Client: The target is a bacterial nuclear transport factor 2 family protein: MSDTAMPDAIRAFVDTTNAGDSEGFVAAFTDDAYLNDWGREFHGRDGVASWNETDNIGKRSHFDVHGIRAGRMPEQYLLTLTVSGDGYNGPGTFTFDLRDGLIARFLIA

The starting antibody Fv, numbered sequentially along each chain, is: VH: EVQLVQSGAEVKKPGSSVKVSCKASGGTFSFSLFSWVRQAPGQGLEWMGAIIPYFGTPNYAQKFQGRVTITADESTSTAYMELSSLRSEDTAVYYCARQGTDYYALEYWGQGTLVTVSS VL: NFMLTQPHSVSESPGKTVTISCTRSSGSFDRKDVQWYQQRPGSAPTTVIYEGDKRASGVPDRFSGSIDSSSNSASLTISGLKTEDEADYYCQSRESDTRNLIFGGGTKLTVL

In silico complex, binder last:
């Protein structure tokens, strides 16, 4: 059993996606965020916004969260979920590195 | 500049295994996607599977599930593909390829490794 | 999984225009998942078009790509054909849910 509470930034990441709130989604990230989607790289909030349009809210993604656990690195979290929408449909594990309460790194395997 | 250098050609007997290496230089190894693609003589390209070294968990085409093992060694920046229970129809050129950072296309390709399976 | 169907071969004269089709058997193309590769004999493939219509670095602007949703097909168009364009051309897409890469069967372009 995991006792890991979901950090506010990760909850915002989930809730804004499910609400279709692109502005709120981007605001969950740091200014210099790094996003890696299966080998594609996106940098900064502009990169996050681009990915959100092409792969996330722009694809009407919906996240059904199953759990969260601490990763091996400080401030790292792994979120397990099911994604549905016009793009990817199926299970996923999202890796987050936080800094100052915001998402500094987001990795999709 | 990104370069992918593969191990040399191999001749194998049916029923054996082959392990092809792909040494990457330039660019970021750990977060890049490396695919293995083969091409039988006179035939088209066939995707076998892929790995992102940081995660270490490969993704395999269903056709090769159970026979292929794809791994990566971050300390040497080298990806590997091992194909077991070889048959004559596995004779092919095996390519490693790295996905581009800005798009899903396989931007960088190794020189290819010819694997010949014959008795 | 879906299949990508290409003509086995096409030919055309220098200076002319050729179009190579790539028809998807089920589901729709996502533009970001449509790539084209060129392979000359004895060489590894190289990317010519990515994201449906964008040229890879160093690729001449006489190469162009498009997607036609009504026919569920992608196309590679080469205008001003040169003998150096003689090669095999592969379309490639990606299955979103499995992330498997799917290649078309390839098209041999002959420039006569």
């Amino acid at each position: 059993m995991s006792d890991t509470a979901m950090p506010d930034a990760i909850r915002a990441f989930v809730d804004t996606t499910n609400a279709g709130d692109s502005e709120g989604f981007v605001a969950a990230f740091t200014d210099d965020a790094y996003l890696n989607d299966w080998g594609r790289e996106f940098h900064g909030r502009d990169g996050v916004a681009s990915w959100n349009e092409t792969d996330n809210i722009g694809k009407r993604s919906h996240f059904d969260v199953h759990g969260i656990r601490a990763g091996r690195m400080p401030e790292q979290y792994l979120l397990t979920l099911t994604v549905s929408g016009d793009g990817y449909n199926g299970p996923g594990t999202f890796t987050f590195d936080l800094r100052d309460g915001l998402i500094a790194r987001f990795l999709i395997a | 500049e990104v370069q992918l250098v593969q191990s040399g050609a191999e001749v194998k007997k049916p029923g054996s295994s082959v392990k092809v290496s792909c040494k990457a230089s330039g660019g970021t190894f750990s977060f890049s996607l490396f695919s293995w693609v083969r091409q039988a003589p006179g035939q088209g390209l066939e995707w076998m599977g892929a790995i992102i070294p940081y995660f270490g968990t490969p993704n395999y085409a269903q056709k090769f599930q159970g026979r292929v093992t794809i791994t990566a060694d971050e300390s040497t920046s080298t990806a590997y593909m091992e194909l077991s229970s070889l048959r004559s129809e596995d004779t092919a050129v095996y390519y490693c390829a790295r996905q581009g950072t800005d798009y899903y296309a396989l931007e960088y390709w190794g020189q290819g490794t010819l694997v010949t399976v014959s008795s | 999984n879906f299949m990508l169907t290409q003509p086995h071969s096409v030919s055309e004269s220098p200076g002319k225009t050729v179009t190579i089709s790539c028809t998807r058997s089920s589901g729709s193309f996502d533009r970001k998942d449509v790539q084209w590769y060129q392979q000359r004999p004895g060489s590894a493939p190289t990317t010519v078009i990515y994201e449906g219509d964008k040229r890879a670095s160093g690729v001449p602007d006489r190469f162009s790509g498009s997607i036609d949703s009504s026919s569920n097909s992608a196309s590679l168009t080469i205008s001003g054909l040169k003998t150096e364009d003689e090669a095999d051309y592969y379309c490639q897409s990606r299955e979103s849910d499995t992330r498997n890469l799917i290649f078309g069967g390839g098209t041999k372009l002959t420039v006569l």

Consultant: All structures and binding effects here are model predictions, not experimental findings.

Client: What does heavy-chain Thr101Ser do in the first round?

Consultant: Predicted binding is essentially unchanged, so the parent sequence stays. Either CDR-H3 residue rests against target Glu41 and makes a backbone-to-backbone hydrogen bond with it, so threonine's methyl group seems dispensable.

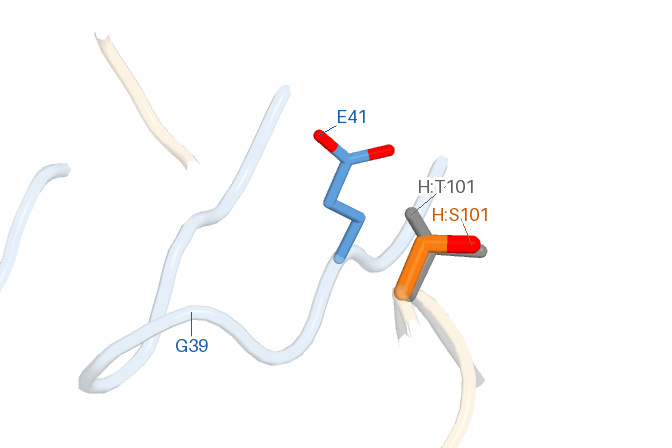
Heavy-chain Thr101Ser near target Gly39 and Glu41, with the old side chain gray, the new one orange and target residues blue. Dashes in these pictures mark polar contacts in a single prediction; the text follows the consensus of the predictions, so the two can differ.

Client: What about heavy-chain Leu33Ile with light-chain Arg99Lys?

Consultant: The pair scores below the parent sequence and is dropped. In CDR-H1, isoleucine keeps contact with target Trp38 and adds Gly39. In CDR-L3, lysine also meets Trp38 but loses arginine's hydrogen bond to the target's Ala109 backbone, perhaps for lack of reach. Heavy-chain Phe55 loses target Ile108 too. Either edit could be responsible.

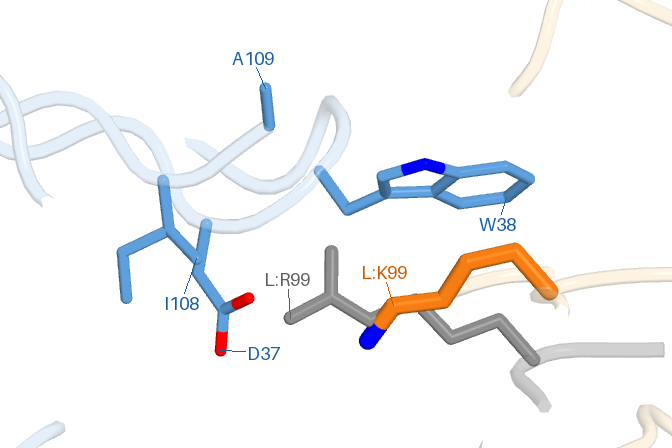
Light-chain Arg99Lys near target Asp37, Trp38, Ile108 and Ala109.

Client: And light-chain Lys32Tyr, in CDR-L1?

Consultant: Predicted affinity is lower, so lysine stays. It forms a salt bridge with target Asp55, whereas neutral tyrosine only grazes target Thr54. Losing that charge pair is a likely cost, though light-chain Arg99 also trades its bond to target Ala109 for a salt bridge with Asp37.

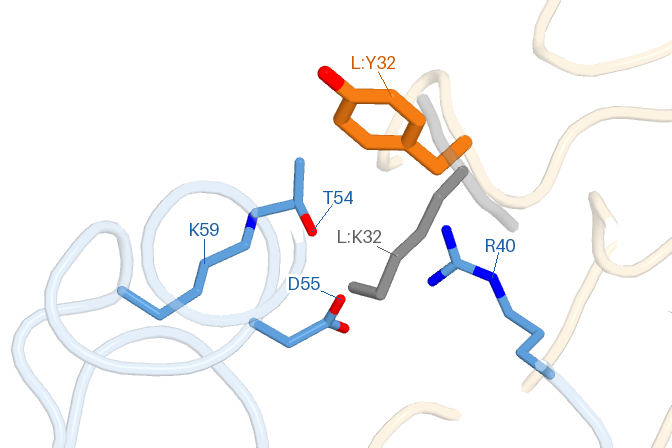
Light-chain Lys32Tyr near target Arg40, Thr54, Asp55 and Lys59.

Client: How do heavy-chain Thr28Ser and Asp102Lys fare?

Consultant: Predicted binding is improved, and both enter the parent sequence. Serine in CDR-H1 brushes target Glu41, where threonine has no steady contact, and CDR-H3 position 102 skims target Arg40 before and after. Such faint contacts do not explain the gain.

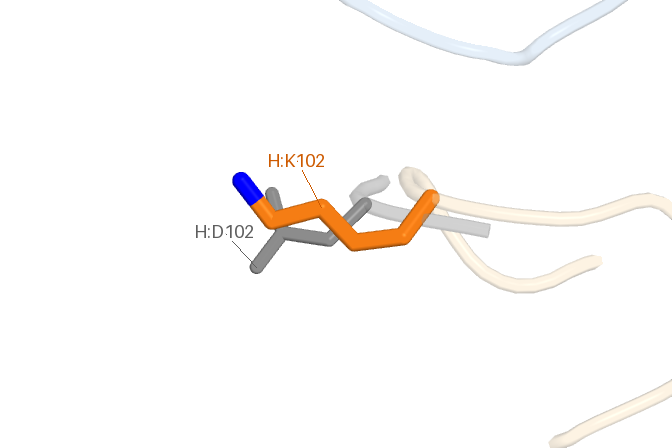
Heavy-chain Asp102Lys, with no target residue close enough to draw.

Client: What happens with heavy-chain Gly100Thr and Lys102Trp?

Consultant: The modelled interface deteriorates sharply, and neither is kept. These positions still only graze target Gly39 and Arg40, respectively. Bulkier residues might strain CDR-H3, but the contacts show no clear cause.

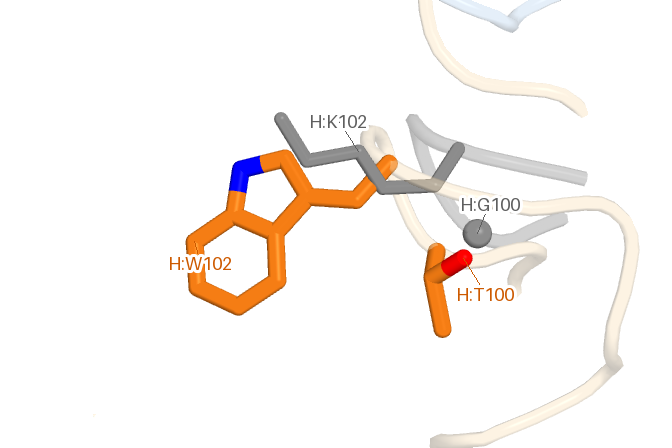
Heavy-chain Gly100Thr and Lys102Trp, with no target residue near enough to show.

Client: And heavy-chain Thr101Lys with Tyr104Asp?

Consultant: This pair is expected to hurt and is set aside. Lysine preserves the contacts with target Glu41. Aspartate still lies against target Arg40 but loses tyrosine's hydrogen bond and forms no salt bridge, perhaps because it is too short. Light-chain Arg99 also switches from target Ala109 to Asp37, so the cause is not isolated.

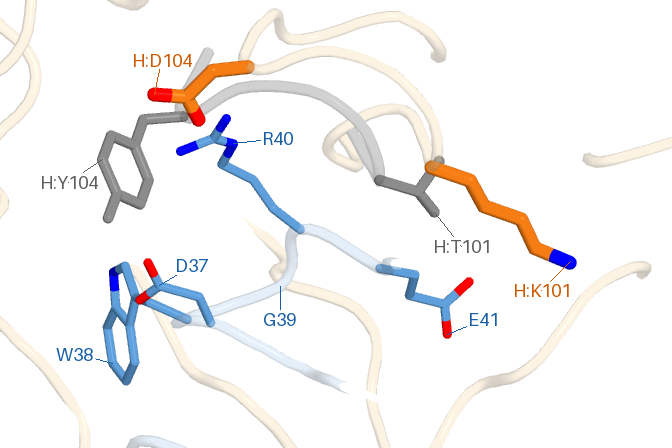
Heavy-chain Thr101Lys and Tyr104Asp beside the target stretch from Asp37 to Glu41.

Client: What does heavy-chain Thr101Gly do alone?

Consultant: Predicted binding is about unchanged, and threonine stays. Glycine gives up packing against target Glu41 but keeps the backbone hydrogen bond, while heavy-chain Lys102 gains contact with target Phe42. The backbone seems to matter more here than the side chain.

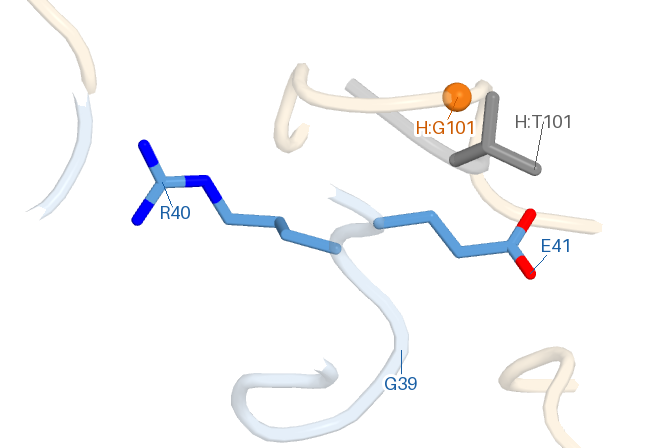
Heavy-chain Thr101Gly near target Gly39, Arg40 and Glu41.

Client: How about heavy-chain Gly100Asp with light-chain Ser96Arg?

Consultant: The pair scores above the parent sequence and is carried forward. Aspartate, like glycine, hardly reaches target Gly39. In CDR-L3, serine only brushes target Tyr88, whereas arginine lies against Gly87 and Tyr88 and hydrogen-bonds to the Gly87 backbone. Light-chain Asp97 also gains packing and a hydrogen bond at target Asn89. Better coverage of this target loop is a plausible reason, though the round does not separate the edits.

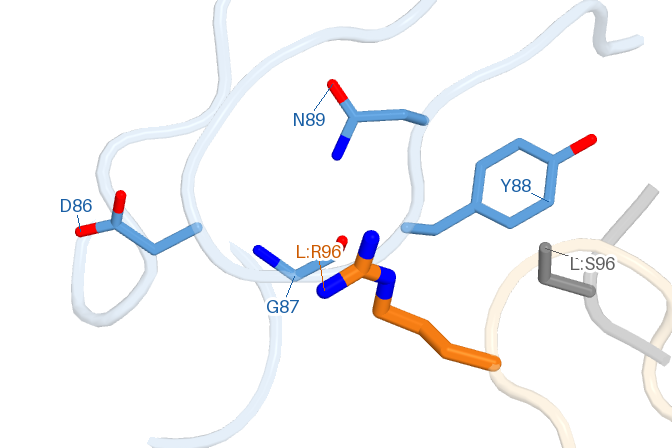
Light-chain Ser96Arg near target Asp86, Gly87, Tyr88 and Asn89.

Client: What follows from light-chain Asp97His and Arg99Tyr?

Consultant: Predicted affinity is much lower, so both are dropped. Histidine keeps the contacts with target Asn89. Tyrosine still meets target Trp38 but lacks the Asp37 salt bridge and Ala109 hydrogen bond that arginine makes in the current parent sequence, a likely cost. Heavy-chain Phe55 also loses target Ile108, and light-chain Arg96 loses target Tyr88.

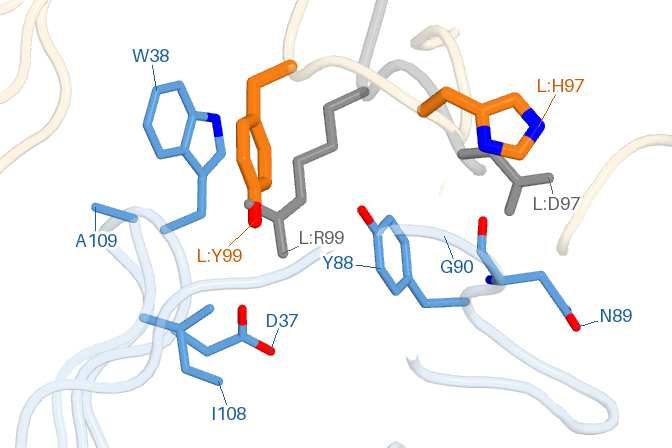
Light-chain Arg99Tyr and Asp97His near target Asp37, Trp38, Asn89 and Ala109.

Client: And heavy-chain Asp100Leu with Tyr104Asn?

Consultant: Predicted binding is greatly reduced, and the parent sequence stands. Leucine grazes target Glu41 instead of Gly39, and asparagine touches target Arg40 without tyrosine's hydrogen bond. Heavy-chain Lys102 gains contacts along target Arg40 to Phe42, but heavy-chain Gln99 loses its bond to the target's Trp38 backbone. CDR-H3 may be settling less favorably.

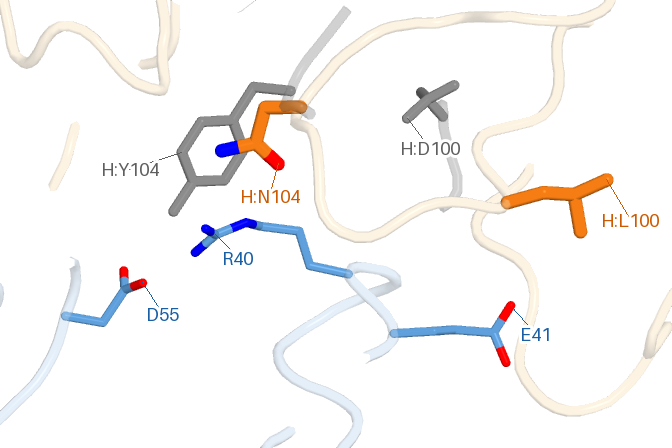
Heavy-chain Tyr104Asn and Asp100Leu near target Arg40, Glu41 and Asp55.

Client: What about heavy-chain Phe31Arg with Asp100Gly?

Consultant: This scores far below the parent sequence and is discarded. In CDR-H1, arginine keeps the backbone hydrogen bond to target Asn36, but exchanges phenylalanine's packing against target Leu107 for Tyr34 and sits near target Arg105. Lost hydrophobic contact and charge repulsion could both matter. Position 100 still only skims target Gly39, yet its reversion may contribute.

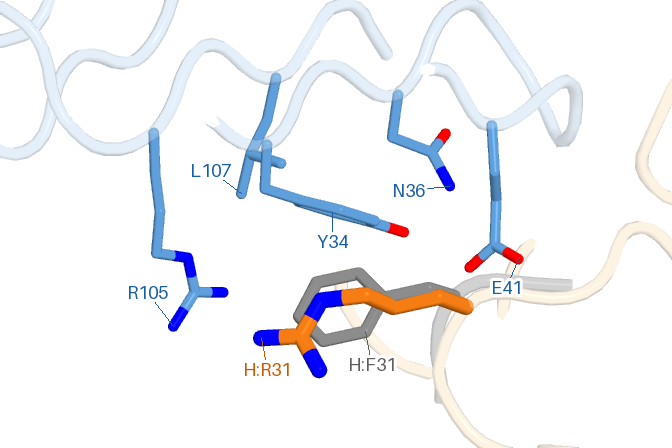
Heavy-chain Phe31Arg near target Tyr34, Asn36, Arg105 and Leu107.

Client: What does light-chain Arg96Leu do?

Consultant: Predicted affinity is about the same, and arginine stays. Leucine loses the hydrogen bond to target Gly87 but still covers Gly87 and Tyr88, suggesting that neither that bond nor the positive charge is essential.

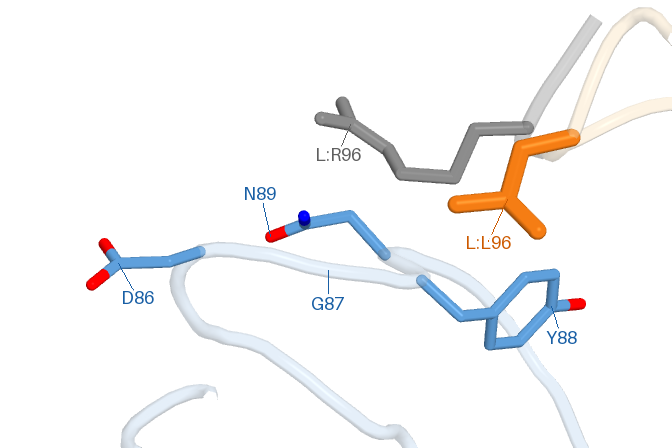
Light-chain Arg96Leu beside the target loop from Asp86 to Asn89.

Client: And light-chain Asp97Tyr with Arg99Asp?

Consultant: The modelled interface deteriorates greatly, so neither is adopted. Tyrosine leaves target Asn89 for Gly90. The new aspartate touches target Trp38 but loses arginine's links to Asp37 and Ala109, and may be repelled by Asp37. Heavy-chain Phe55 again loses target Ile108. Both edits may contribute.

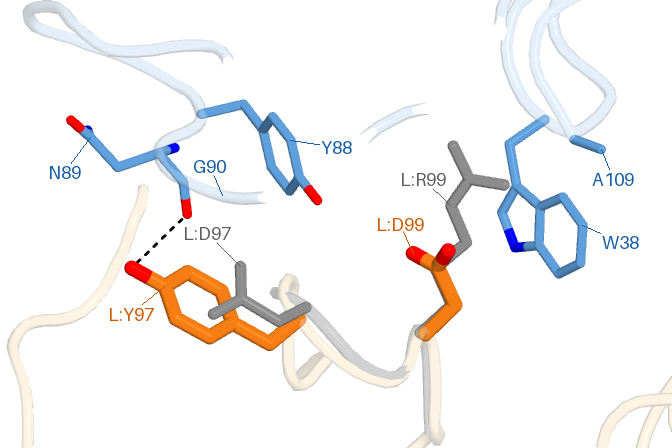
Light-chain Asp97Tyr and Arg99Asp near target Trp38, Asn89, Gly90 and Ala109, with the old binder laid onto the new pose.

Client: How does light-chain Asp30Tyr fare?

Consultant: It is expected to hurt, so aspartate stays. Its CDR-L1 salt bridge with target Lys59 gives way to tyrosine packing against Lys59 and Gly87. Light-chain Arg31 gains bonds to target Thr54 and Asp55 but approaches the like-charged Arg40. The original charge pair appears to be worth more.

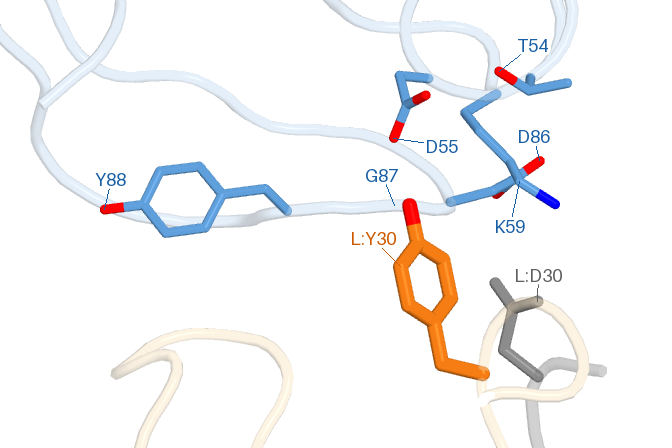
Light-chain Asp30Tyr near target Thr54, Asp55, Lys59 and Gly87.

Client: What about heavy-chain Thr101Trp with light-chain Arg99Asn?

Consultant: Predicted binding is reduced, and both are dropped. Tryptophan retains the contacts with target Glu41. Asparagine keeps target Trp38 but loses Asp37 and Ala109, while light-chain Arg96 loses target Tyr88. Given the earlier tolerance at heavy-chain 101, removing arginine seems the likelier cause.

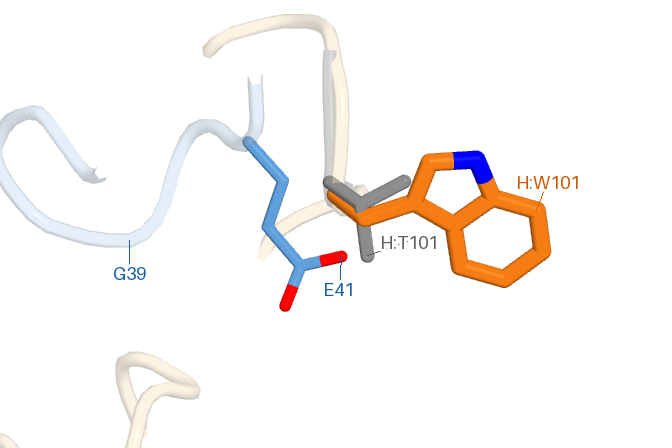
Heavy-chain Thr101Trp near target Gly39 and Glu41.

Client: And heavy-chain Leu33Val?

Consultant: Predicted affinity is higher, and valine joins the parent sequence. Like leucine, it rests against target Trp38, which heavy-chain Tyr104 now reaches too, although light-chain Asp97 loses its packing against target Asn89. The smaller side chain may allow a closer fit around the tryptophan.

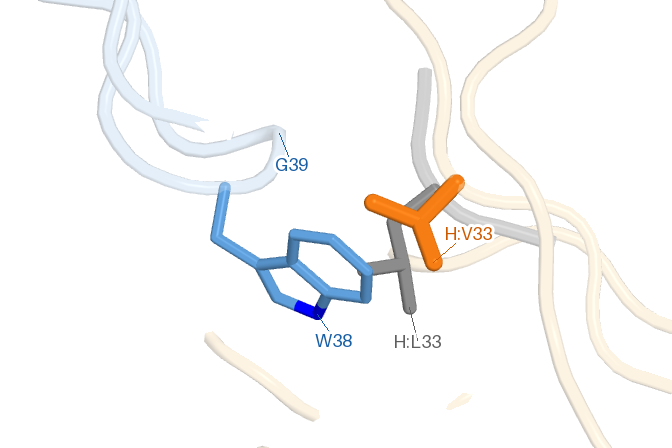
Heavy-chain Leu33Val near target Trp38 and Gly39.

Client: Which design is best overall?

Consultant: The one carrying heavy-chain Thr28Ser, Leu33Val, Gly100Asp and Asp102Lys with light-chain Ser96Arg. It scores far above the start, with a confidently predicted interface: VH: EVQLVQSGAEVKKPGSSVKVSCKASGGSFSFSVFSWVRQAPGQGLEWMGAIIPYFGTPNYAQKFQGRVTITADESTSTAYMELSSLRSEDTAVYYCARQDTKYYALEYWGQGTLVTVSS VL: NFMLTQPHSVSESPGKTVTISCTRSSGSFDRKDVQWYQQRPGSAPTTVIYEGDKRASGVPDRFSGSIDSSSNSASLTISGLKTEDEADYYCQSRERDTRNLIFGGGTKLTVL

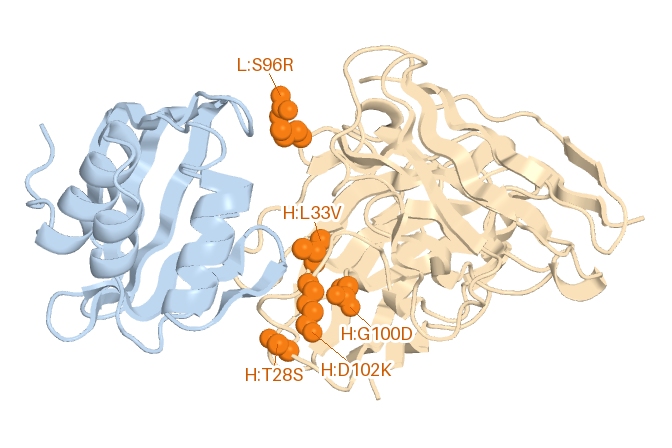
The final complex, with the target pale blue, the binder pale orange and side chains that differ from the start as orange spheres.

Client: What does this target want from a binder?

Consultant: The predictions favor enclosing target Trp38 with heavy-chain Val33, Ile52 and Tyr104 and light-chain Arg99, and covering target Leu107 with the aromatic heavy-chain Phe31, Tyr54 and Phe55. Heavy-chain Gln99, Tyr104 and Thr101 hydrogen-bond to target Trp38, Arg40 and Glu41, respectively. Heavy-chain 52, 54, 55 and 99 are never varied, so their roles rest on contacts alone.

A small hydrophobic residue suits heavy-chain 33, and heavy-chain 101 tolerates serine or glycine, probably because it bonds through its backbone. At light-chain 96, either arginine or leucine is long enough to cover target Gly87 and Tyr88. The charged light-chain Asp30 and Lys32 are favored over tyrosine, although their salt bridges do not appear in the final model.

The predictions argue against replacing light-chain Arg99, shortening heavy-chain Tyr104, putting positive charge at heavy-chain 31 or enlarging heavy-chain 100 and 102 together, though each of these cautions comes from paired edits.